# Mutational analysis of a minibinder against a HipA-like protein

The target is a HipA-like protein from *Saprospira grandis*.

Target sequence: MRKATVLFKGEEAADIWQEKDGSFGFRYRDAWFADPLRPSIIFRMPKSQQEYRSEHLFAYFFSILPEGGFRKRLCRDLKIDEDDDFGLLLRLAVEDATGAITLKDVEDV

Starting binder sequence: SRRDRIFRELFFLEEALDFLEEFENGNFSPEEFEIALEQLKRIMERLFRKFRRDIEEMEDEEDRKRFRDRFDRLYRRYEREFREVLRRFR

Computed backbone of the complex, before any changes:
């Protein structure tokens, strides 16, 4: 349903999405997955498995979201449901302090 | 809700600590080790920050005390185990 491309150092490595039922998926792109020289890029989601599914947003992406009073204010200003982790993720420019992982909002699928 | 968020924070913290122990037993390429370690460090720091903030915004004093105690135990475990990993992979 809602989907974004996961970039590693600017290169398209995977997709992350939320299904209509609210569950989540993450999948390494075929080229990235097949290339032994390309690393696993997300904590606890190694390339030993190409696709991951969860009822909750995956730990890495959950960890970079705002929380508390700041989250409440931000969600109010952006008119996003405070419980909509993925919606908030897509609206924020996801940025690791090192800049290795970024998201590009791709399309509705 | 805040309570659901706190339990997810706890779940992720405990998972991350279990993974930290696996560094001793895992075979990592140099690049994958660097990526995993940097992500683990940042995830833990961010999750502890989230957990602390959510705890302090709880209205119930007894819940705050209970979760503060849980926070302290997890944080001490993290500091000990992370230092151990850094010492072994110098």
């Amino acid at each position: 349903m809602r989907k974004a491309t996961v970039l590693f150092k600017g290169e398209e490595a995977a997709d992350i999405w939320q299904e209509k039922d609210g569950s989540f998926g993450f999948r390494y792109r075929d080229a990235w997955f097949a290339d032994p020289l390309r690393p696993s890029i997300i904590f606890r989601m190694p390339k030993s498995q190409q696709e991951y599914r969860s009822e909750h947003l995956f730990a890495y992406f959950f960890s970079i979201l705002p929380e508390g009073g700041f989250r409440k204010r931000l969600c109010r200003d952006l008119k996003i449901d405070e419980d909509d982790d993925f919606g908030l993720l897509l609206r924020l420019a996801v940025e690791d302090a090192t800049g290795a992982i970024t998201l590009k909002d791709v399309e509705d699928v | 809700s805040r309570r659901d968020r706190i339990f997810r924070e706890l779940f992720f913290l405990e998972e991350a600590l279990d993974f930290l122990e696996e560094f001793e037993n895992g075979n990592f390429s140099p690049e994958e080790f660097e990526i995993a370690l940097e992500q683990l460090k940042r995830i833990m720091e961010r999750l502890f920050r989230k957990f602390r903030r959510d705890i302090e915004e709880m209205e119930d004093e007894e819940d705050r005390k209970r979760f503060r105690d849980r926070f302290d135990r997890l944080y001490r475990r993290y500091e000990r185990e992370f230092r151990e990993v850094l010492r072994r992979f110098r």

All structures and outcomes below are computational predictions, and none has been confirmed by experiment.

## p.Glu15Gly/p.Phe19Gln

In the binder's first helix, Glu15 grazes target Arg44, while Phe19 rests against target Phe43 and Arg44. Computed binding goes down sharply when both are replaced. No reliable pose emerges, so the cause is uncertain: glycine may weaken the helix, and glutamine may suit Phe43 poorly.

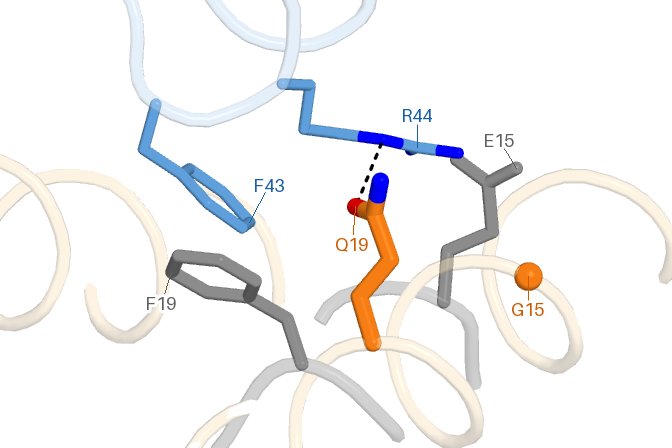
The p.Glu15Gly/p.Phe19Gln mutations, with old side chains in gray, new ones in orange, and target Phe43 and Arg44 in blue. Here and below, any dashes link polar atoms that lie close in one sampled model; the text follows the consensus of the predictions, so the two can differ.

## p.Glu9Arg/p.Glu32Met

Binder Glu9, in the first helix, touches target Phe62; Glu32, in the second, touches target Pro39 and hydrogen-bonds to Ser40. This variant brings a large fall in computed binding and cannot be placed with confidence. Methionine cannot reproduce glutamate's hydrogen bonds, although the charge reversal at position 9 may also contribute.

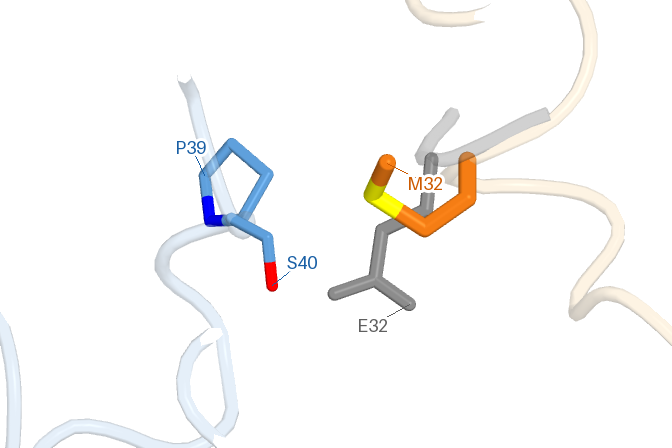
The p.Glu32Met mutation, laid onto the earlier pose beside target Pro39 and Ser40.

## p.Ile35Ser/p.Lys50Leu

On the binder's second helix, Ile35 meets target Phe8, Pro39 and Ile41. Binder Lys50 lies against target Phe62 and Ser63, hydrogen-bonds to the Leu65 backbone and forms a salt bridge with Glu67. Computed binding drops steeply, leaving no dependable pose. Losing either the hydrophobic contact or lysine's charged tip could be responsible.

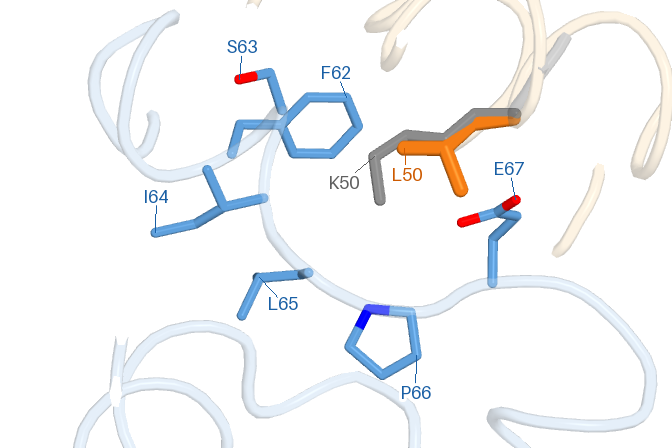
The p.Lys50Leu mutation, laid onto the earlier pose beside target Phe62 through Glu67.

## p.Glu15Gln/p.Ala16Gln

Binder Glu15 only brushes target Arg44, and its neighbour Ala16 sits against target Phe43. With glutamine at both positions, computed binding goes down. Gln15 contacts Arg44 and Gln16 hydrogen-bonds to it, but position 16 leaves Phe43, and binder Ile35 loses target Ile41. The new polar contacts may not repay the lost hydrophobic ones.

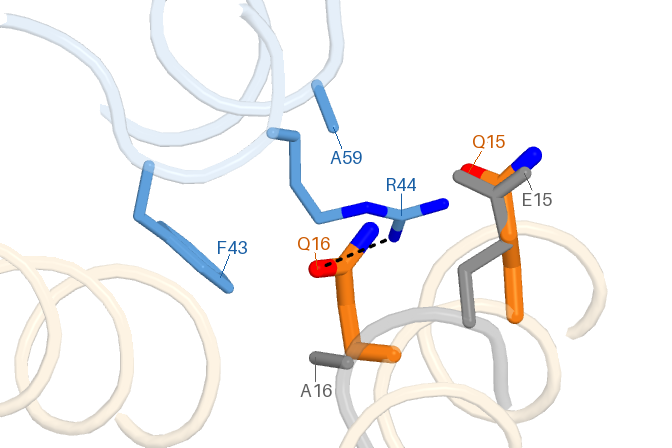
The p.Glu15Gln/p.Ala16Gln mutations with target Phe43, Arg44 and Ala59.

## p.Arg46Tyr/p.Arg49Leu

In the second helix, binder Arg46 contacts target Ser63, and Arg49 just reaches target Glu67. Computed binding declines in this variant. Tyr46 spans target Phe62, Ser63 and Glu67, Leu49 has no stable partner, and binder Lys50 loses Ser63 and its hydrogen bond to target Leu65. The ring may crowd Lys50, or removing positive charge near Glu67 may be costly.

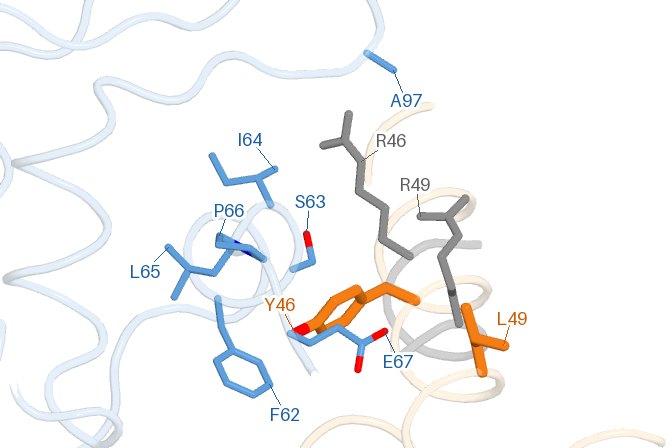
The p.Arg46Tyr/p.Arg49Leu mutations with target Phe62 through Glu67 and Ala97.

## p.Phe12Asn/p.Phe19Ala

Two rings leave the binder's first helix: Phe12, which covers target Ala59 and Phe62, and Phe19, which covers target Phe43 and Arg44. Computed binding is about unchanged, and the starting design remains the running best. Asn12 makes no steady contact, while Ala19 still touches Phe43. The pose shifts, bringing binder Arg42 onto target Tyr60 and Ser63 and binder Ile43 onto Ala59, which may compensate.

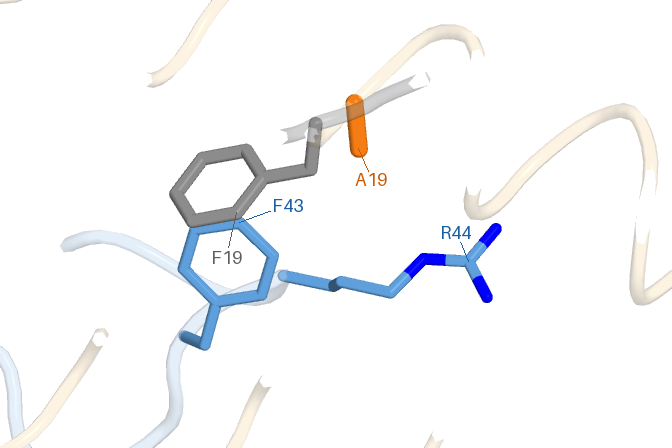
The p.Phe19Ala mutation beside target Phe43 and Arg44.

## p.Gln39Met/p.Arg42Met

From the second helix, binder Gln39 hydrogen-bonds to the target backbone at Ile41 and Phe43, while binder Arg42 forms a salt bridge with target Asp96. The two methionines send computed binding down. Both keep contact with the target, but those polar bonds disappear, and binder Glu31 and Glu32 leave target Pro39. Hydrophobic bulk seems a poor substitute for polar pairing here.

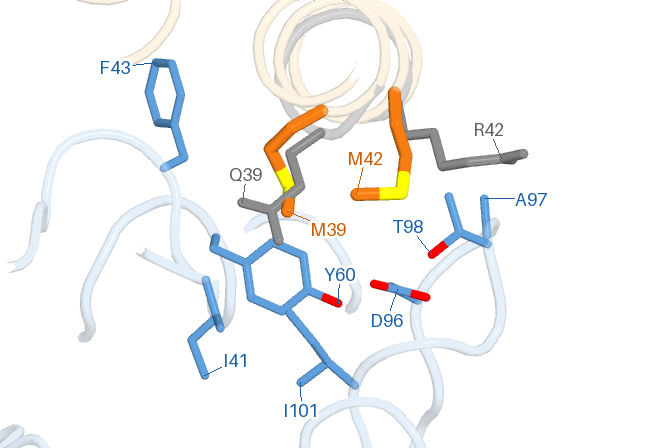
The p.Gln39Met/p.Arg42Met mutations among target residues including Ile41, Phe43, Tyr60 and Asp96.

## p.Phe19Leu/p.Arg53Ile

Binder Phe19 lies on target Phe43 and Arg44, and Arg53, in the second helix, pairs with target Glu67. Computed binding goes down. Leu19 retains only Phe43, and Ile53 touches Glu67 without a salt bridge. Since alanine is tolerated at position 19 in another pairing, the lost charge is a plausible cause, though it is not isolated.

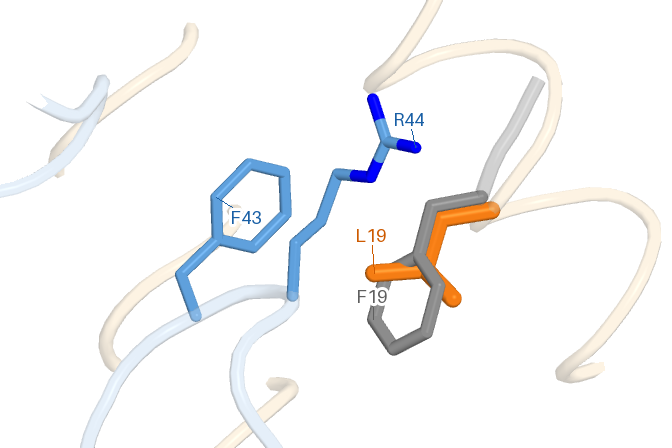
The p.Phe19Leu mutation beside target Phe43 and Arg44.

## p.Glu15Leu/p.Glu57Ile

Binder Glu15 lightly touches target Arg44, whereas Glu57, in the second helix, has no steady target contact. A large decrease in computed binding follows, with no trustworthy pose. The original contacts do not explain so great a loss.

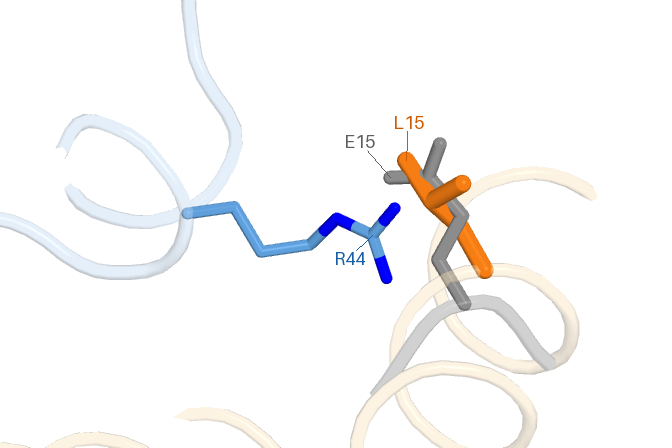
The p.Glu15Leu mutation beside target Arg44.

## p.Arg2Trp/p.Glu9Val

Early in the first helix, binder Arg2 has no regular partner, and Glu9 leans on target Phe62. Computed binding holds roughly level, so neither mutation is carried forward. Neither new side chain steadily contacts the target. Other first-helix contacts are lost, perhaps offset by binder Arg42 reaching target Ser63 and Ile64.

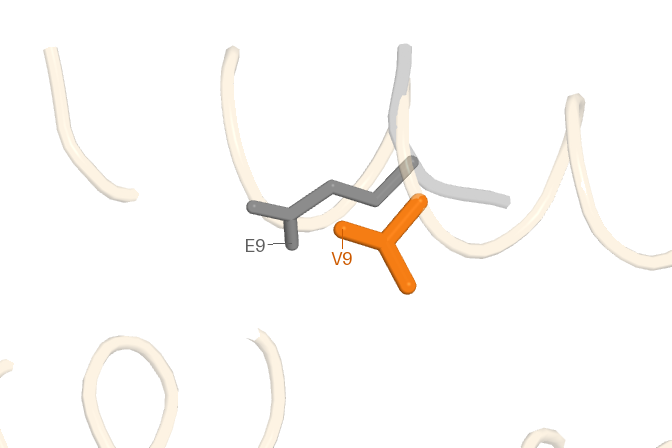
The p.Glu9Val mutation, with the old binder laid onto the new pose and no target residue near enough to draw.

## p.Glu32Ile/p.Leu47Met

On the second helix, binder Glu32 engages target Pro39 and Ser40, and binder Leu47 rests on target Phe62. This pair lowers computed binding. Ile32 keeps Pro39 but cannot hydrogen-bond to Ser40, Met47 has no lasting contact, and the pose shifts. As with methionine at position 32, the missing hydrogen bonds may matter, as may poorer coverage of Phe62.

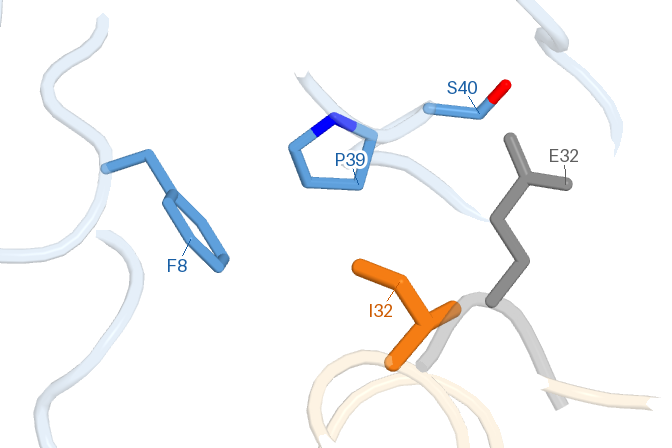
The p.Glu32Ile mutation with target Phe8, Pro39 and Ser40.

## p.Leu40Tyr/p.Arg46Asn

In the second helix, binder Leu40 touches target Phe43, and Arg46 touches target Ser63. Computed binding goes up greatly, making this variant the running best. Tyr40 stays on Phe43, while Asn46 adds a hydrogen bond to the Ser63 backbone. An aromatic partner for Phe43 and a short amide suited to the backbone could each help; their contributions cannot be separated.

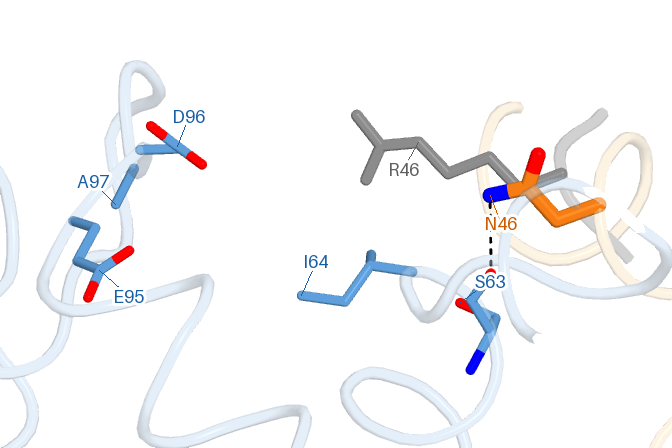
The p.Arg46Asn mutation with target Ser63, Ile64 and Glu95 through Ala97.

## p.Glu9Phe/p.Phe12Tyr

In the new running best, Glu9 contacts target Phe62, and Phe12 contacts target Ala59 and Phe62. Computed binding falls far with these mutations. Both positions keep their partners, and Tyr12 gains a hydrogen bond to the backbone of target Leu57, so the contacts leave the loss unexplained.

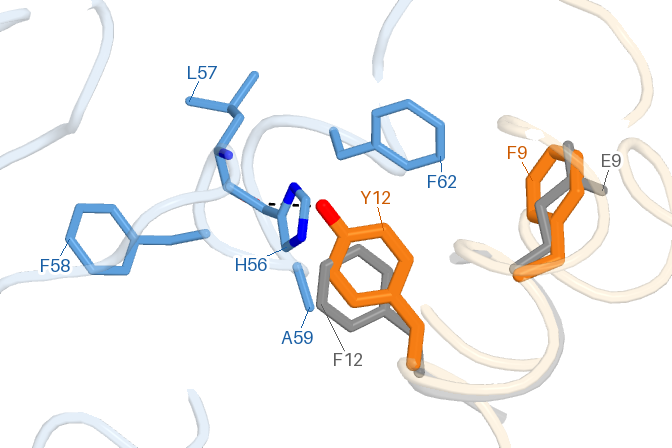
The p.Glu9Phe/p.Phe12Tyr mutations with target His56 through Ala59 and Phe62.

## p.Glu15Ala/p.Ala16Lys

Binder Glu15 now forms a salt bridge with target Arg44, and Ala16 still meets target Phe43. Computed binding goes down heavily, and no pose is reliable. Removing an acid and adding lysine near Arg44 may turn attraction into repulsion, and lysine may also be too large beside Phe43.

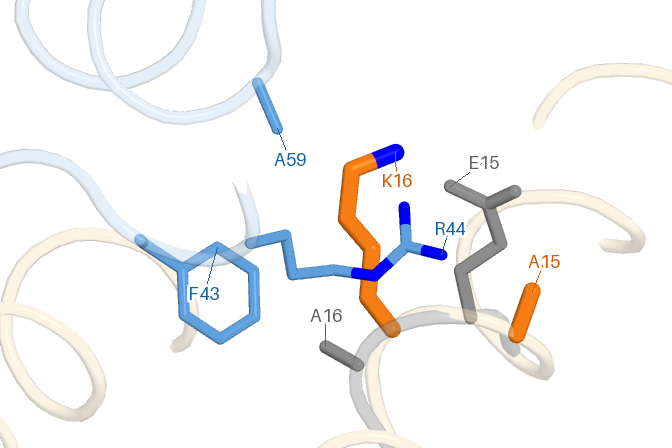
The p.Glu15Ala/p.Ala16Lys mutations, laid onto the earlier pose with target Phe43, Arg44 and Ala59.

## p.Phe12Tyr/p.Met58Val

Binder Phe12 lies against target Ala59 and Phe62, while Met58, in a binder loop, has no steady target contact. Here computed binding goes up, and both mutations join the running best. Tyr12 keeps the ring contacts and again hydrogen-bonds to the target Leu57 backbone; Val58 remains unengaged. That bond plausibly explains the gain, implicating Phe9 in the earlier loss with Tyr12, although an indirect effect of Val58 cannot be excluded.

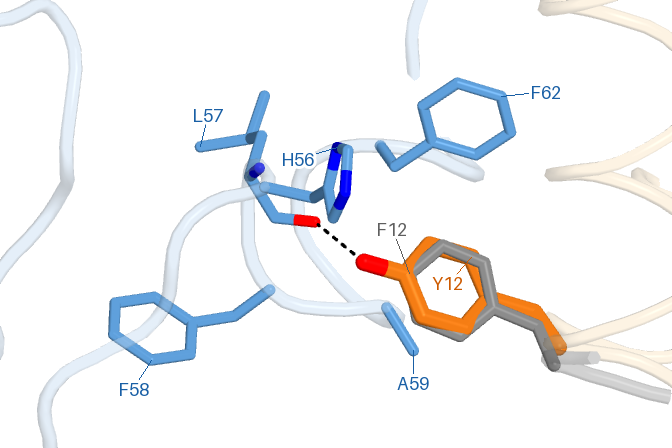
The p.Phe12Tyr mutation with target His56 through Ala59 and Phe62.

## p.Tyr12Ala/p.Tyr40Ile

Binder Tyr12 engages target Leu57, Ala59 and Phe62, and binder Tyr40 rests on target Phe43. Replacing both drives computed binding sharply down. Ala12 merely skims Ala59, Ile40 still touches Phe43, and binder Arg8 loses a hydrogen bond to target His56. The larger contact change is at position 12, but asparagine there is tolerated in a shifted pose, so the cost may depend on context or on position 40.

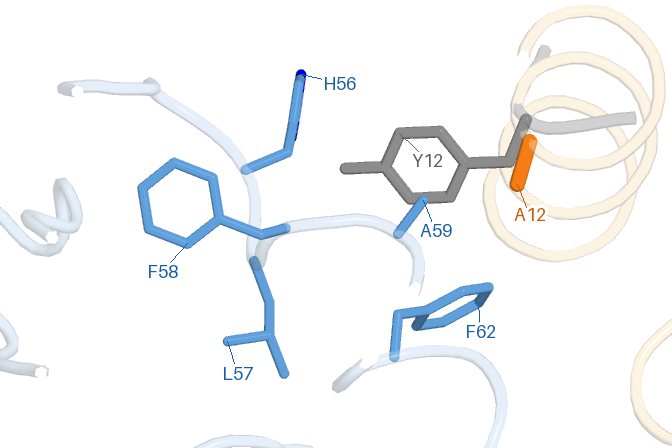
The p.Tyr12Ala mutation with target His56 through Ala59 and Phe62.

## p.Arg8Leu/p.Ile43Val

Binder Arg8, in the first helix, touches target His56 and Phe62 and hydrogen-bonds to the former. Binder Ile43, in the second, meets target Phe43, Tyr60 and Ser63. Computed binding scarcely moves, and the running best is retained. Leu8 and Val43 keep the same neighbours, though the hydrogen bond is lost, suggesting that nonpolar contact suffices here.

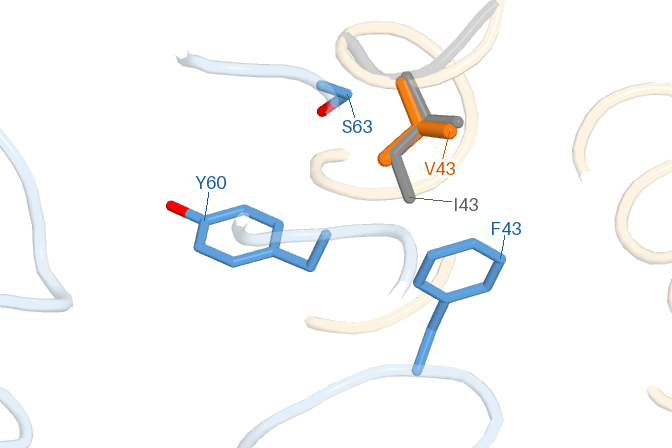
The p.Ile43Val mutation with target Phe43, Tyr60 and Ser63.

## p.Phe12Tyr/p.Leu40Tyr/p.Arg46Asn/p.Met58Val

The best design overall carries these four mutations. Its computed binding is far above that of the starting design, and its interface is predicted with confidence.

Final binder sequence: SRRDRIFRELFYLEEALDFLEEFENGNFSPEEFEIALEQYKRIMENLFRKFRRDIEEVEDEEDRKRFRDRFDRLYRRYEREFREVLRRFR

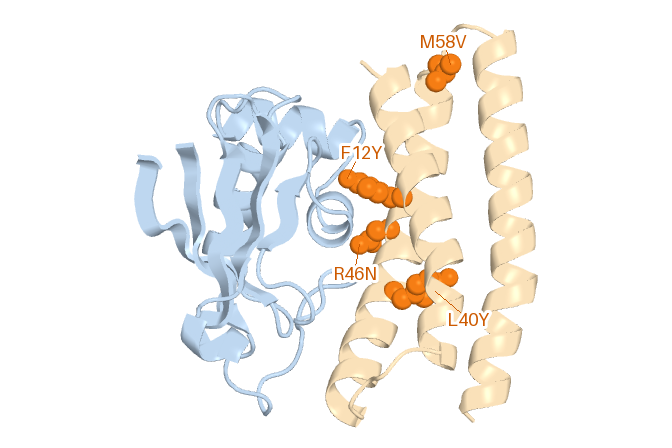
The final complex, with the target in pale blue, the binder in pale orange, and side chains that differ from the start as orange spheres.

The predictions favor a binder whose two interface helices cover target Phe43 and Phe62. Around Phe43, the best arrangement combines a small residue at binder position 16, rings at 19 and 40, and a branched hydrophobic residue at 43. Around Phe62, it includes binder Tyr12 and Leu47.

They also favor polar side chains that reach the target's backbone: binder Tyr12 to Leu57, Glu32 to Ser40, Gln39 to Ile41 and Phe43, Asn46 to Ser63, and Lys50 to Leu65. Binder Ile35 adds hydrophobic contact near target Phe8. Complementary charges complete the interface, with binder Glu15 facing target Arg44, and binder Arg49, Lys50 and Arg53 facing target Glu67.

Changes to avoid in the binder, as judged by computed binding, include replacing Glu15, enlarging Ala16, putting arginine or phenylalanine at position 9, and exchanging the second helix's hydrogen bonds and salt bridges for hydrophobic bulk. Positions 8 and 43 appear more tolerant. Because every variant changes two residues, each single-position preference remains an inference.